Variants of a minibinder against Nocardia carboxymethylenebutenolidase

The target was carboxymethylenebutenolidase from Nocardia.

Target sequence: MSDAAIVTEWIDLKVGESVMTAYAARPAEPGRYPGVVVAHEIYGLHGTARAAVERLASLGVVAVMPDLFHRADPRAELELHVDRDRGLELLRTLSRPGVVDDVSACLDELRRRDVVSLNMVGFSAGGHAAYYAATQLPLAATAAFYPGWLTDTDIPLSTPEPTVEATPGITGRVVLFFGGADPLIDAEARDELEEALSVNDIQHEIVVYQDAPHAFLFPGRESYRPEIAEDSWARLADLLRAG

Starting binder sequence: VYYLRSVPDDPNESDEDRARRKALAKRTYMRFVVLRKQLKDVKAAAGVPDSDDDARAGGTGADLSSDPSPAHKREMARLQREINAGRALLRRLR

Structure prediction before any mutation:
């Protein structure tokens, strides 16, 4: 069985007067592929996040993952079992203008790479960032995995009004993936998101895996659910190919 | 696994009826946003945490030893009933 060939690189992108590191991956074969911005979890640019970028490239996309923590702790790589509080602290340093600027820089890089479409995917806290970016930027498709805090004001990124209230700004398609057993994101939050997407005539799908917890996608943690993860990766790939 | 998906418009629905249905859905949704904000404000005034505060990352505990006043209890119940009615209407207008 032959391996899909990809090229990976660390790049530096200008964001205002600052420099933001990004991790990028693409198919090695020449071609025109969808472009995707990847928003990491609260753990920064750790190995799991980089593996997600690489998997996207092996599925036939050009992926760019910004260091969303670059203003507070450049190139942070946090560990799941020991660094949760630090990751939450870093999450609280994110701002809406900052996220928009960081994603915009990634979209400019993707345009320079002659991608066929501009898309975004985000995981957990990065899912929140991707949803917000979709309300402000011209993304063809946006996927968010277990995005938290969208319907409340409990983190600075969701202030002064909950991010869900920015839903009218979305111009592309949206797919949201949730675990039905996720203690952080209840059925009321999922219903509120669906209501907002529907009333604003946004093409969308909310996928709920009834028995899945928070953070079911990535291996190497107790929350990992391999069959559910593979199903959701396949749906993500379909979304990105359609755009 | 299950899905909640955007629903295509009924091709047999007139343009006028579609516009009326969507306008009603939008008004219902906007009132819903207001009601949810009011409920959150009443809960804060009553010292009642928003749902599942103990499960949320970064949340701070409120003093939960106080029982809400009868007036706060009546207002929270009224707001919740209006929210539930709004959700039911939105589902019918899809």
């Amino acid at each position: 069985m032959s391996d899909a060939a990809i090229v990976t690189e660390w790049i530096d992108l200008k964001v205002g007067e600052s420099v933001m590191t990004a991790y990028a991956a693409r198919p090695a074969e020449p071609g025109r592929y969808p472009g995707v911005v990847v928003a990491h979890e609260i753990y920064g640019l750790h190995g799991t996040a980089r593996a997600a970028v690489e998997r996207l490239a092996s599925l036939g996309v050009v992926a760019v993952m910004p260091d969303l923590f670059h203003r507070a702790d450049p190139r942070a790589e946090l560990e799941l079992h020991v660094d949760r509080d630090r990751g939450l602290e870093l999450l609280r340093t994110l701002s809406r203008p900052g996220v928009v600027d960081d994603v915009s820089a990634c979209l400019d890089e993707l345009r320079r790479r002659d991608v066929v479409s501009l898309n975004m995917v985000g995981f957990s806290a990065g899912g929140h960032a991707a949803y917000y970016a979709a309300t402000q930027l011209p993304l063809a498709a946006t996927a968010a995995f277990y995005p938290g805090w969208l319907t409340d004001t409990d983190i600075p990124l969701s202030t002064p009004e909950p991010t869900v209230e920015a839903t009218p700004g979305i111009t592309g398609r949206v797919v949201l993936f949730f675990g039905g057993a996720d203690p952080l994101i209840d059925a009321e939050a999922r219903d509120e998101l669906e209501e907002a997407l529907s009333v604003n005539d946004i093409q969308h799908e909310i996928v709920v895996y009834q028995d899945a917890p928070h953070a079911f996608l990535f291996p190497g943690r107790e929350s990992y659910r391999p069959e559910i993860a593979e199903d959701s990766w396949a749906r993500l790939a379909d979304l990105l190919r359609a755009g | 696994v299950y899905y909640l998906r955007s629903v295509p418009d009924d091709p047999n629905e007139s343009d006028e009826d579609r516009a009326r249905r969507k306008a009603l859905a939008k008004r219902t949704y906007m009132r819903f946003v207001v009601l949810r904000k009011q409920l959150k404000d009443v809960k804060a005034a009553a010292g009642v945490p928003d749902s599942d505060d103990d499960a949320r990352a970064g949340g701070t505990g409120a003093d939960l030893s106080s029982d809400p006043s009868p007036a706060h209890k009546r207002e929270m119940a009224r707001l919740q009933r209006e929210i539930n009615a709004g959700r039911a209407l939105l589902r019918r207008l899809r």

All structures and binding outcomes described here were computed, not measured.

The first variant combined R to H at position 5 with R to Y at position 56. On the binder's strand, R5 had formed a salt bridge with target E205 while lying near the like-charged target R235; R56, in the second helix, had only grazed target L184. Predicted affinity following these replacements turned out lower, so the starting design remained the running best. Neither new residue held a steady contact, the binder shifted, and its S6 lost backbone hydrogen bonding to target H204. Losing the salt bridge may have loosened the strand, although the two replacements were not tested separately.

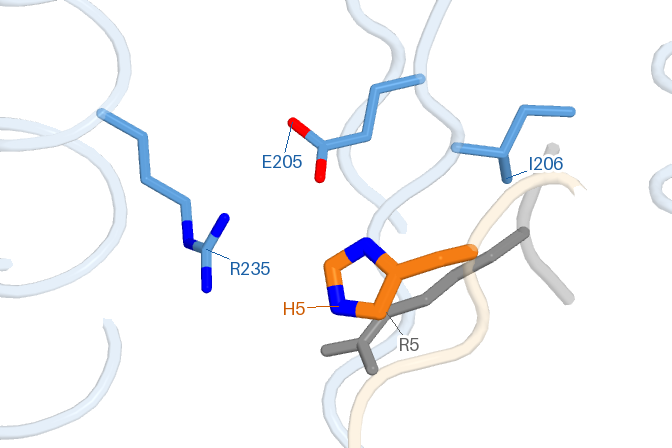
R to H at position 5, with the old side chain gray, the new one orange, and target E205, I206 and R235 blue. In every panel, a dashed line is a polar contact in that particular model; the description keeps to bonds found in a majority of the models.

Next came L to Q at position 4 and G to E at position 58. Binder L4 had rested against target E194 and paired its backbone with target I206, while the loop residue G58 had brushed target R92. Set against the running best, this variant was predicted to be a roughly equivalent binder. Q4 kept leucine's contacts, and E58 found no lasting partner. Backbone hydrogen bonds do not require a particular side chain, which probably explained the tolerance at position 4.

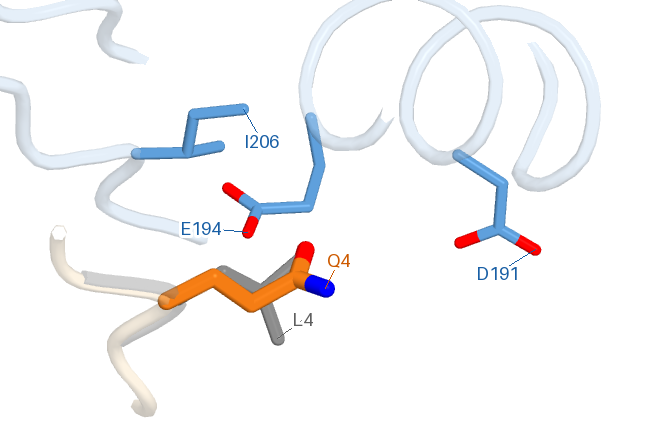
L to Q at position 4, beside target D191, E194 and I206.

The third variant carried Y to E at position 2 and A to S at position 55. Binder Y2 had lain against target V208 and Q210, its backbone bonded to V208; A55, in the second helix, had no stable contact. Computed binding went down relative to the running best. E2 retained only the Q210 contact, the binder moved, and its L4 came away from target E194 and I206. The strand pairing appeared to have frayed, but neither replacement could be blamed alone.

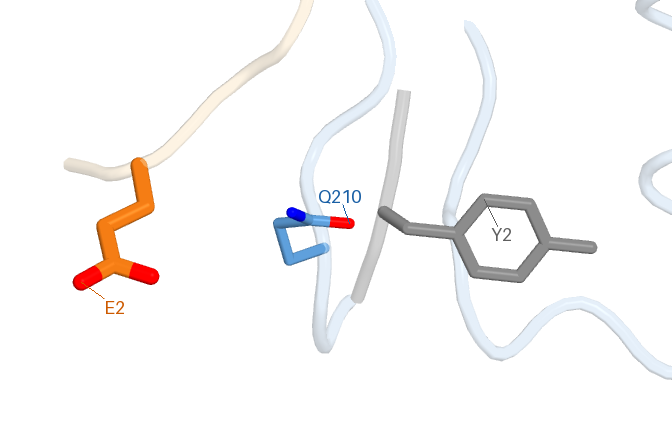
Y to E at position 2, beside target Q210.

R to H at position 36 was paired with R to N at position 87. From the binder's first helix, R36 had formed salt bridges with target E188, E192 and E195, and from the third helix R87 had also bridged to E188 and E195. Predicted affinity turned out far lower. The binder could no longer be placed reliably on the target. Arginine's reach and positive charge suit a row of glutamates along a helix, and the shorter, largely neutral replacements probably left that acidic surface without partners.

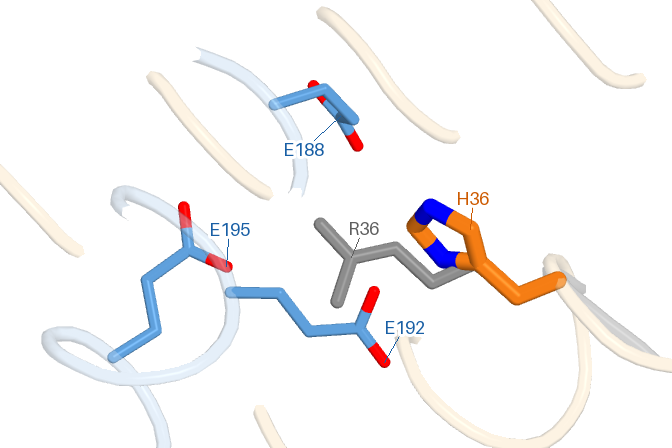
R to H at position 36, overlaid on the earlier design's pose beside target E188, E192 and E195.

The following variant had Y to F at position 2 and A to H at position 57. Binder Y2 had contacted target V208 and Q210, and A57, in the second helix, had skimmed target W149. Compared with the running best, it was modelled as an equivalent binder. F2 preserved the packing and backbone pairing, suggesting that tyrosine's hydroxyl was dispensable. H57 made only glancing contact with target R84 and R92.

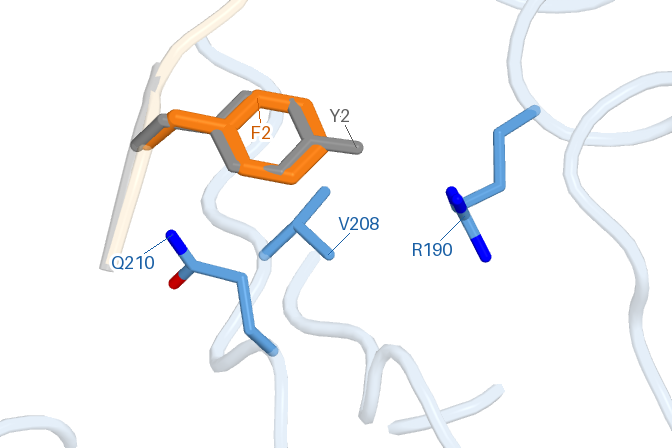
Y to F at position 2, with target R190, V208 and Q210.

Y to E at position 2 then returned, this time with V to R at position 33. Binder Y2 had covered target V208 and Q210, while V33, in the first helix, had scarcely reached target E165. Predicted binding stayed about level with the running best. E2 lost the packing but kept its backbone bond to V208, and R33 formed a salt bridge with E165 in place of binder K37. Either R33 offset a cost of E2, or E2 cost little while the strand stayed paired.

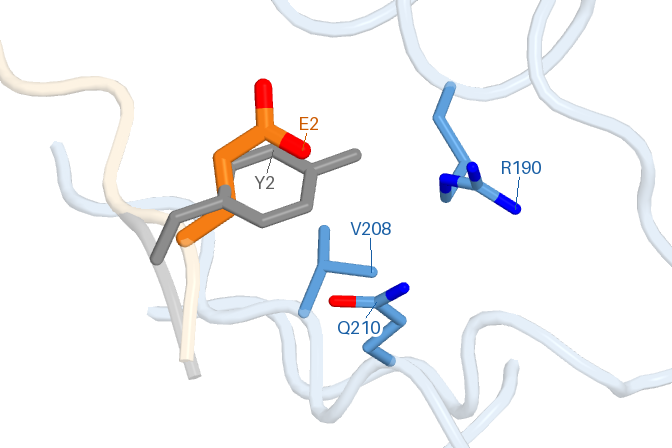
Y to E at position 2, with target R190, V208 and Q210.

Another variant changed the first helix with K to H at position 26 and K to A at position 37. K26 had hydrogen-bonded to target N200, and K37 had formed a salt bridge with target E165. Computed affinity following the replacements turned out much lower, and no dependable bound arrangement emerged. Histidine may have been too short to reach N200, and alanine cannot form a salt bridge, but the share of each loss was unknown.

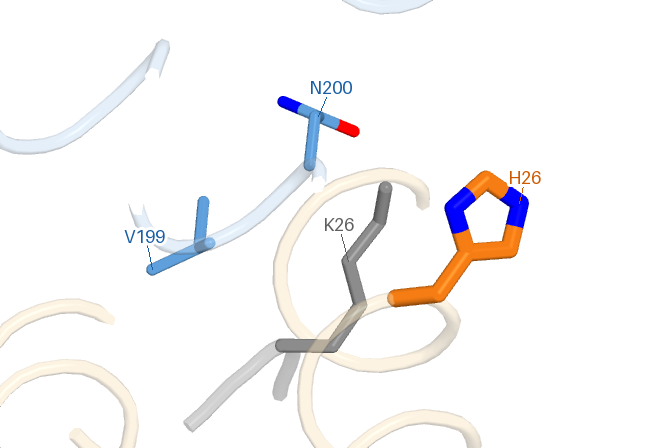
K to H at position 26, near target V199 and N200.

R to Q at position 56 was tested alone. This second-helix arginine had made only slight contact with target L184. The variant was predicted to bind about as well as the running best. Q56 had no persistent partner, so the arginine's marginal contact seemed to have contributed little.

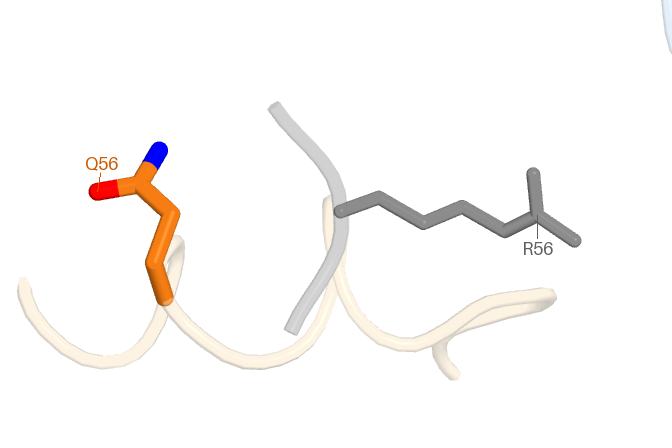
R to Q at position 56, with no target residue close enough to be drawn.

A to W at position 25 altered a first-helix residue that had lightly touched target V199. Modelled binding fell far below the running best. With no trustworthy placement of the binder, there were no new contacts to inspect. Tryptophan's broad, rigid ring plausibly could not fit where the binder's helix met the target's.

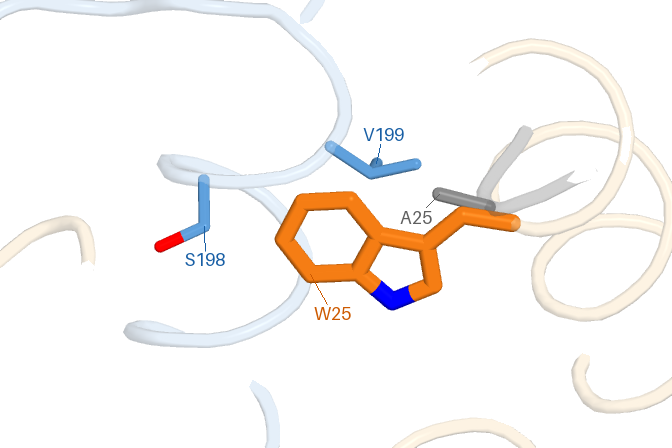
A to W at position 25, near target S198 and V199.

Y to I at position 3 changed a strand residue that had lain against target E205, V207 and R235 and hydrogen-bonded to R235. Predicted affinity turned out higher, and this variant became the running best. I3 kept the packing with E205 and V207 but gave up R235, so added contacts did not explain the gain. Isoleucine branches close to the backbone and favors strand conformations, which may have steadied the pairing with the target's strand.

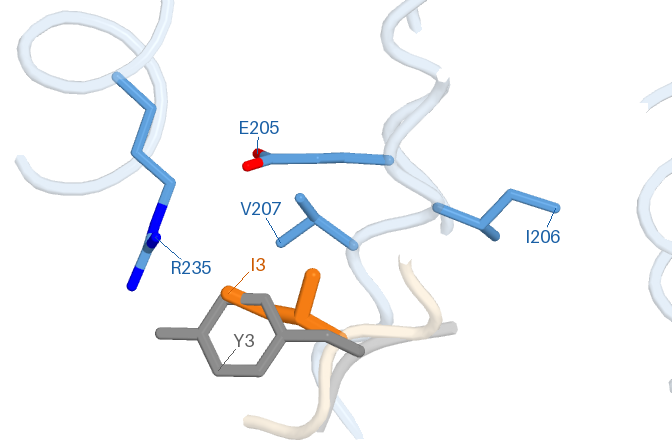
Y to I at position 3, with target E205, I206, V207 and R235.

On that background came K to R at position 40 and D to S at position 50. Binder K40, in the first helix, had grazed target T153, and the loop residue D50 had no regular partner. Set against the running best, the variant was a stronger predicted binder, and both replacements were carried forward. R40 settled against target P162, and S50 brushed target D154. Arginine's flat end may have packed well on proline, or removing a negative charge may have eased the approach to an acidic loop. Binder K37 lost its salt bridge to target E165 despite the gain, hinting that K26 had mattered more in the earlier lysine pair.

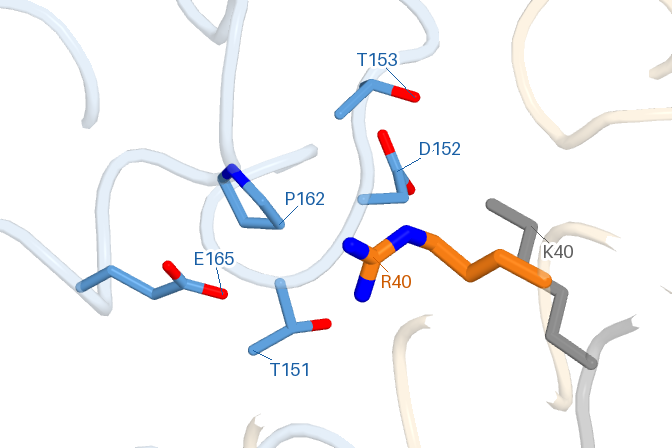
K to R at position 40, with target T151, D152, T153, P162 and E165.

The next variant combined R to L at position 40 with S to H at position 51. Binder R40 had rested on target P162, and S51, in the second helix, had just reached target D152. Computed binding dropped relative to the running best. L40 held no steady contact, H51 only skimmed target D152 and D186, and binder R36 lost its salt bridge to target E195. Leucine was probably a poorer match for this acidic neighborhood, although the bulkier histidine could also have contributed.

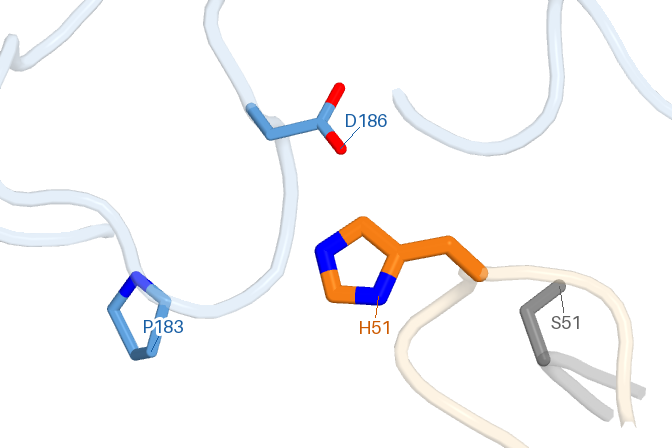
S to H at position 51, near target P183 and D186.

D to I at position 54 was tried with G to Y at position 58. In the running best, neither D54 in the second helix nor G58 in the following loop had touched the target consistently. Predicted affinity turned out higher, and both replacements joined the running best. Y58 lay against target R84, P183 and L184, with I54 lightly touching the latter two. Binder R40 also gained contact with target D152, while binder S51 hydrogen-bonded to target W149 and binder A55 packed against it. The new side chains likely covered a partly nonpolar patch and helped seat the second helix, though their effects were not separated.

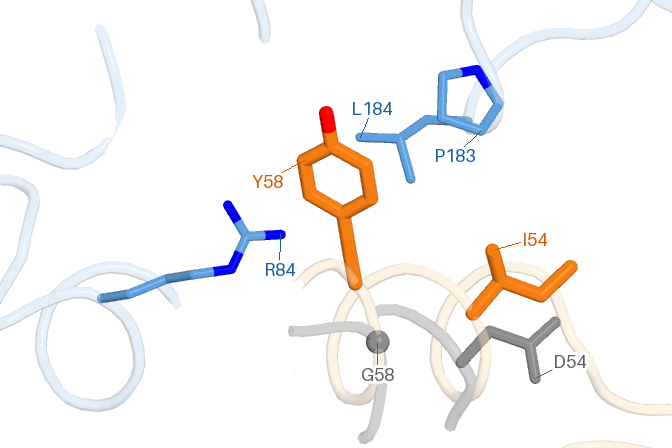
G to Y at position 58 and D to I at position 54, with target R84, P183 and L184.

A to R at position 25 again replaced the alanine that had grazed target V199. Against the running best, the variant was predicted to be an equivalent binder and was not kept. R25 leaned on V199, hydrogen-bonded to its backbone and formed a salt bridge with target D201. Unlike tryptophan, flexible arginine could apparently be accommodated. Its contacts may have been offset by the cost of ordering a long side chain, or by binder D9 now lying near the like-charged D201.

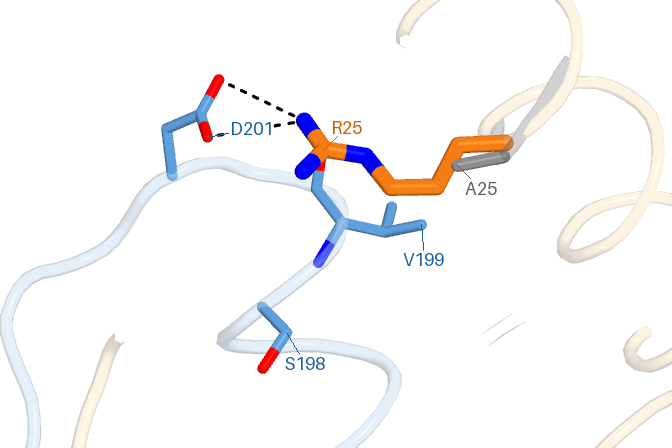
A to R at position 25, with target S198, V199 and D201.

L to T at position 4 changed the strand residue that had touched target E194 and paired with target I206. Modelled binding was essentially flat against the running best, so leucine stayed. T4 made the same contacts, as glutamine had, supporting the inference that the backbone mattered more here than the side chain.

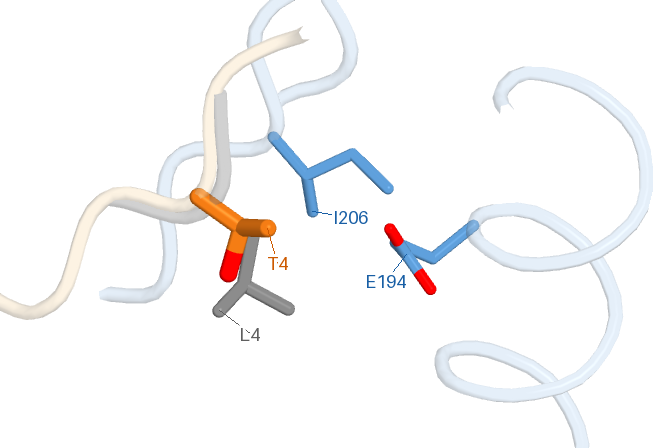
L to T at position 4, beside target E194 and I206.

The best design overall carried Y to I at position 3, K to R at position 40, D to S at position 50, D to I at position 54 and G to Y at position 58. It was predicted to bind far better than the start, and its interface was modelled with confidence.

Final binder sequence: VYILRSVPDDPNESDEDRARRKALAKRTYMRFVVLRKQLRDVKAAAGVPSSDDIARAYGTGADLSSDPSPAHKREMARLQREINAGRALLRRLR

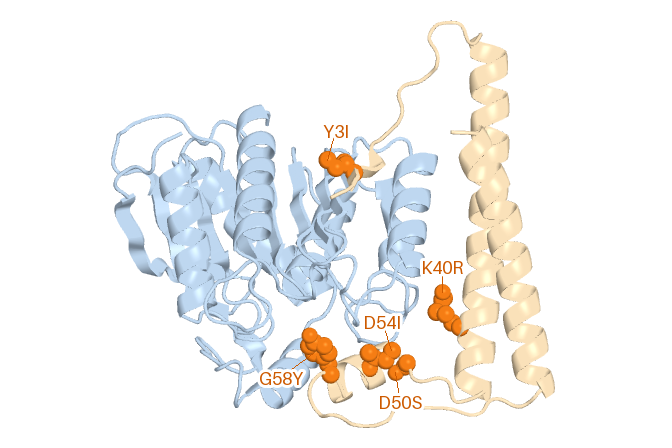
The whole final complex, with the target pale blue, the binder pale orange, and side chains that differ from the start as orange spheres.

Taken together, the predictions favored a binder strand whose positions 2, 4 and 6 paired through the backbone with target V208, I206 and H204. Isoleucine was preferred to tyrosine at position 3, either tyrosine or phenylalanine preserved packing at position 2, and position 4 accepted leucine, glutamine or threonine. Arginine at position 5, facing target E205, appeared worth keeping.

Along the helices, the predictions favored arginines at binder positions 36 and 87 against target E188, E192 and E195, lysine at 26 toward target N200, and arginine at 40 beside target D152 and P162. Binder Y29, F32 and L90 packed against the target's helix but were never varied. The best design also had serines at 50 and 51 near the target's acidic loop, and isoleucine at 54 with tyrosine at 58 over target P183 and L184. The changes to avoid were those with the largest predicted losses: removing the binder's R36 and R87 together, removing its K26 and K37 together, or placing a bulky, rigid ring at position 25.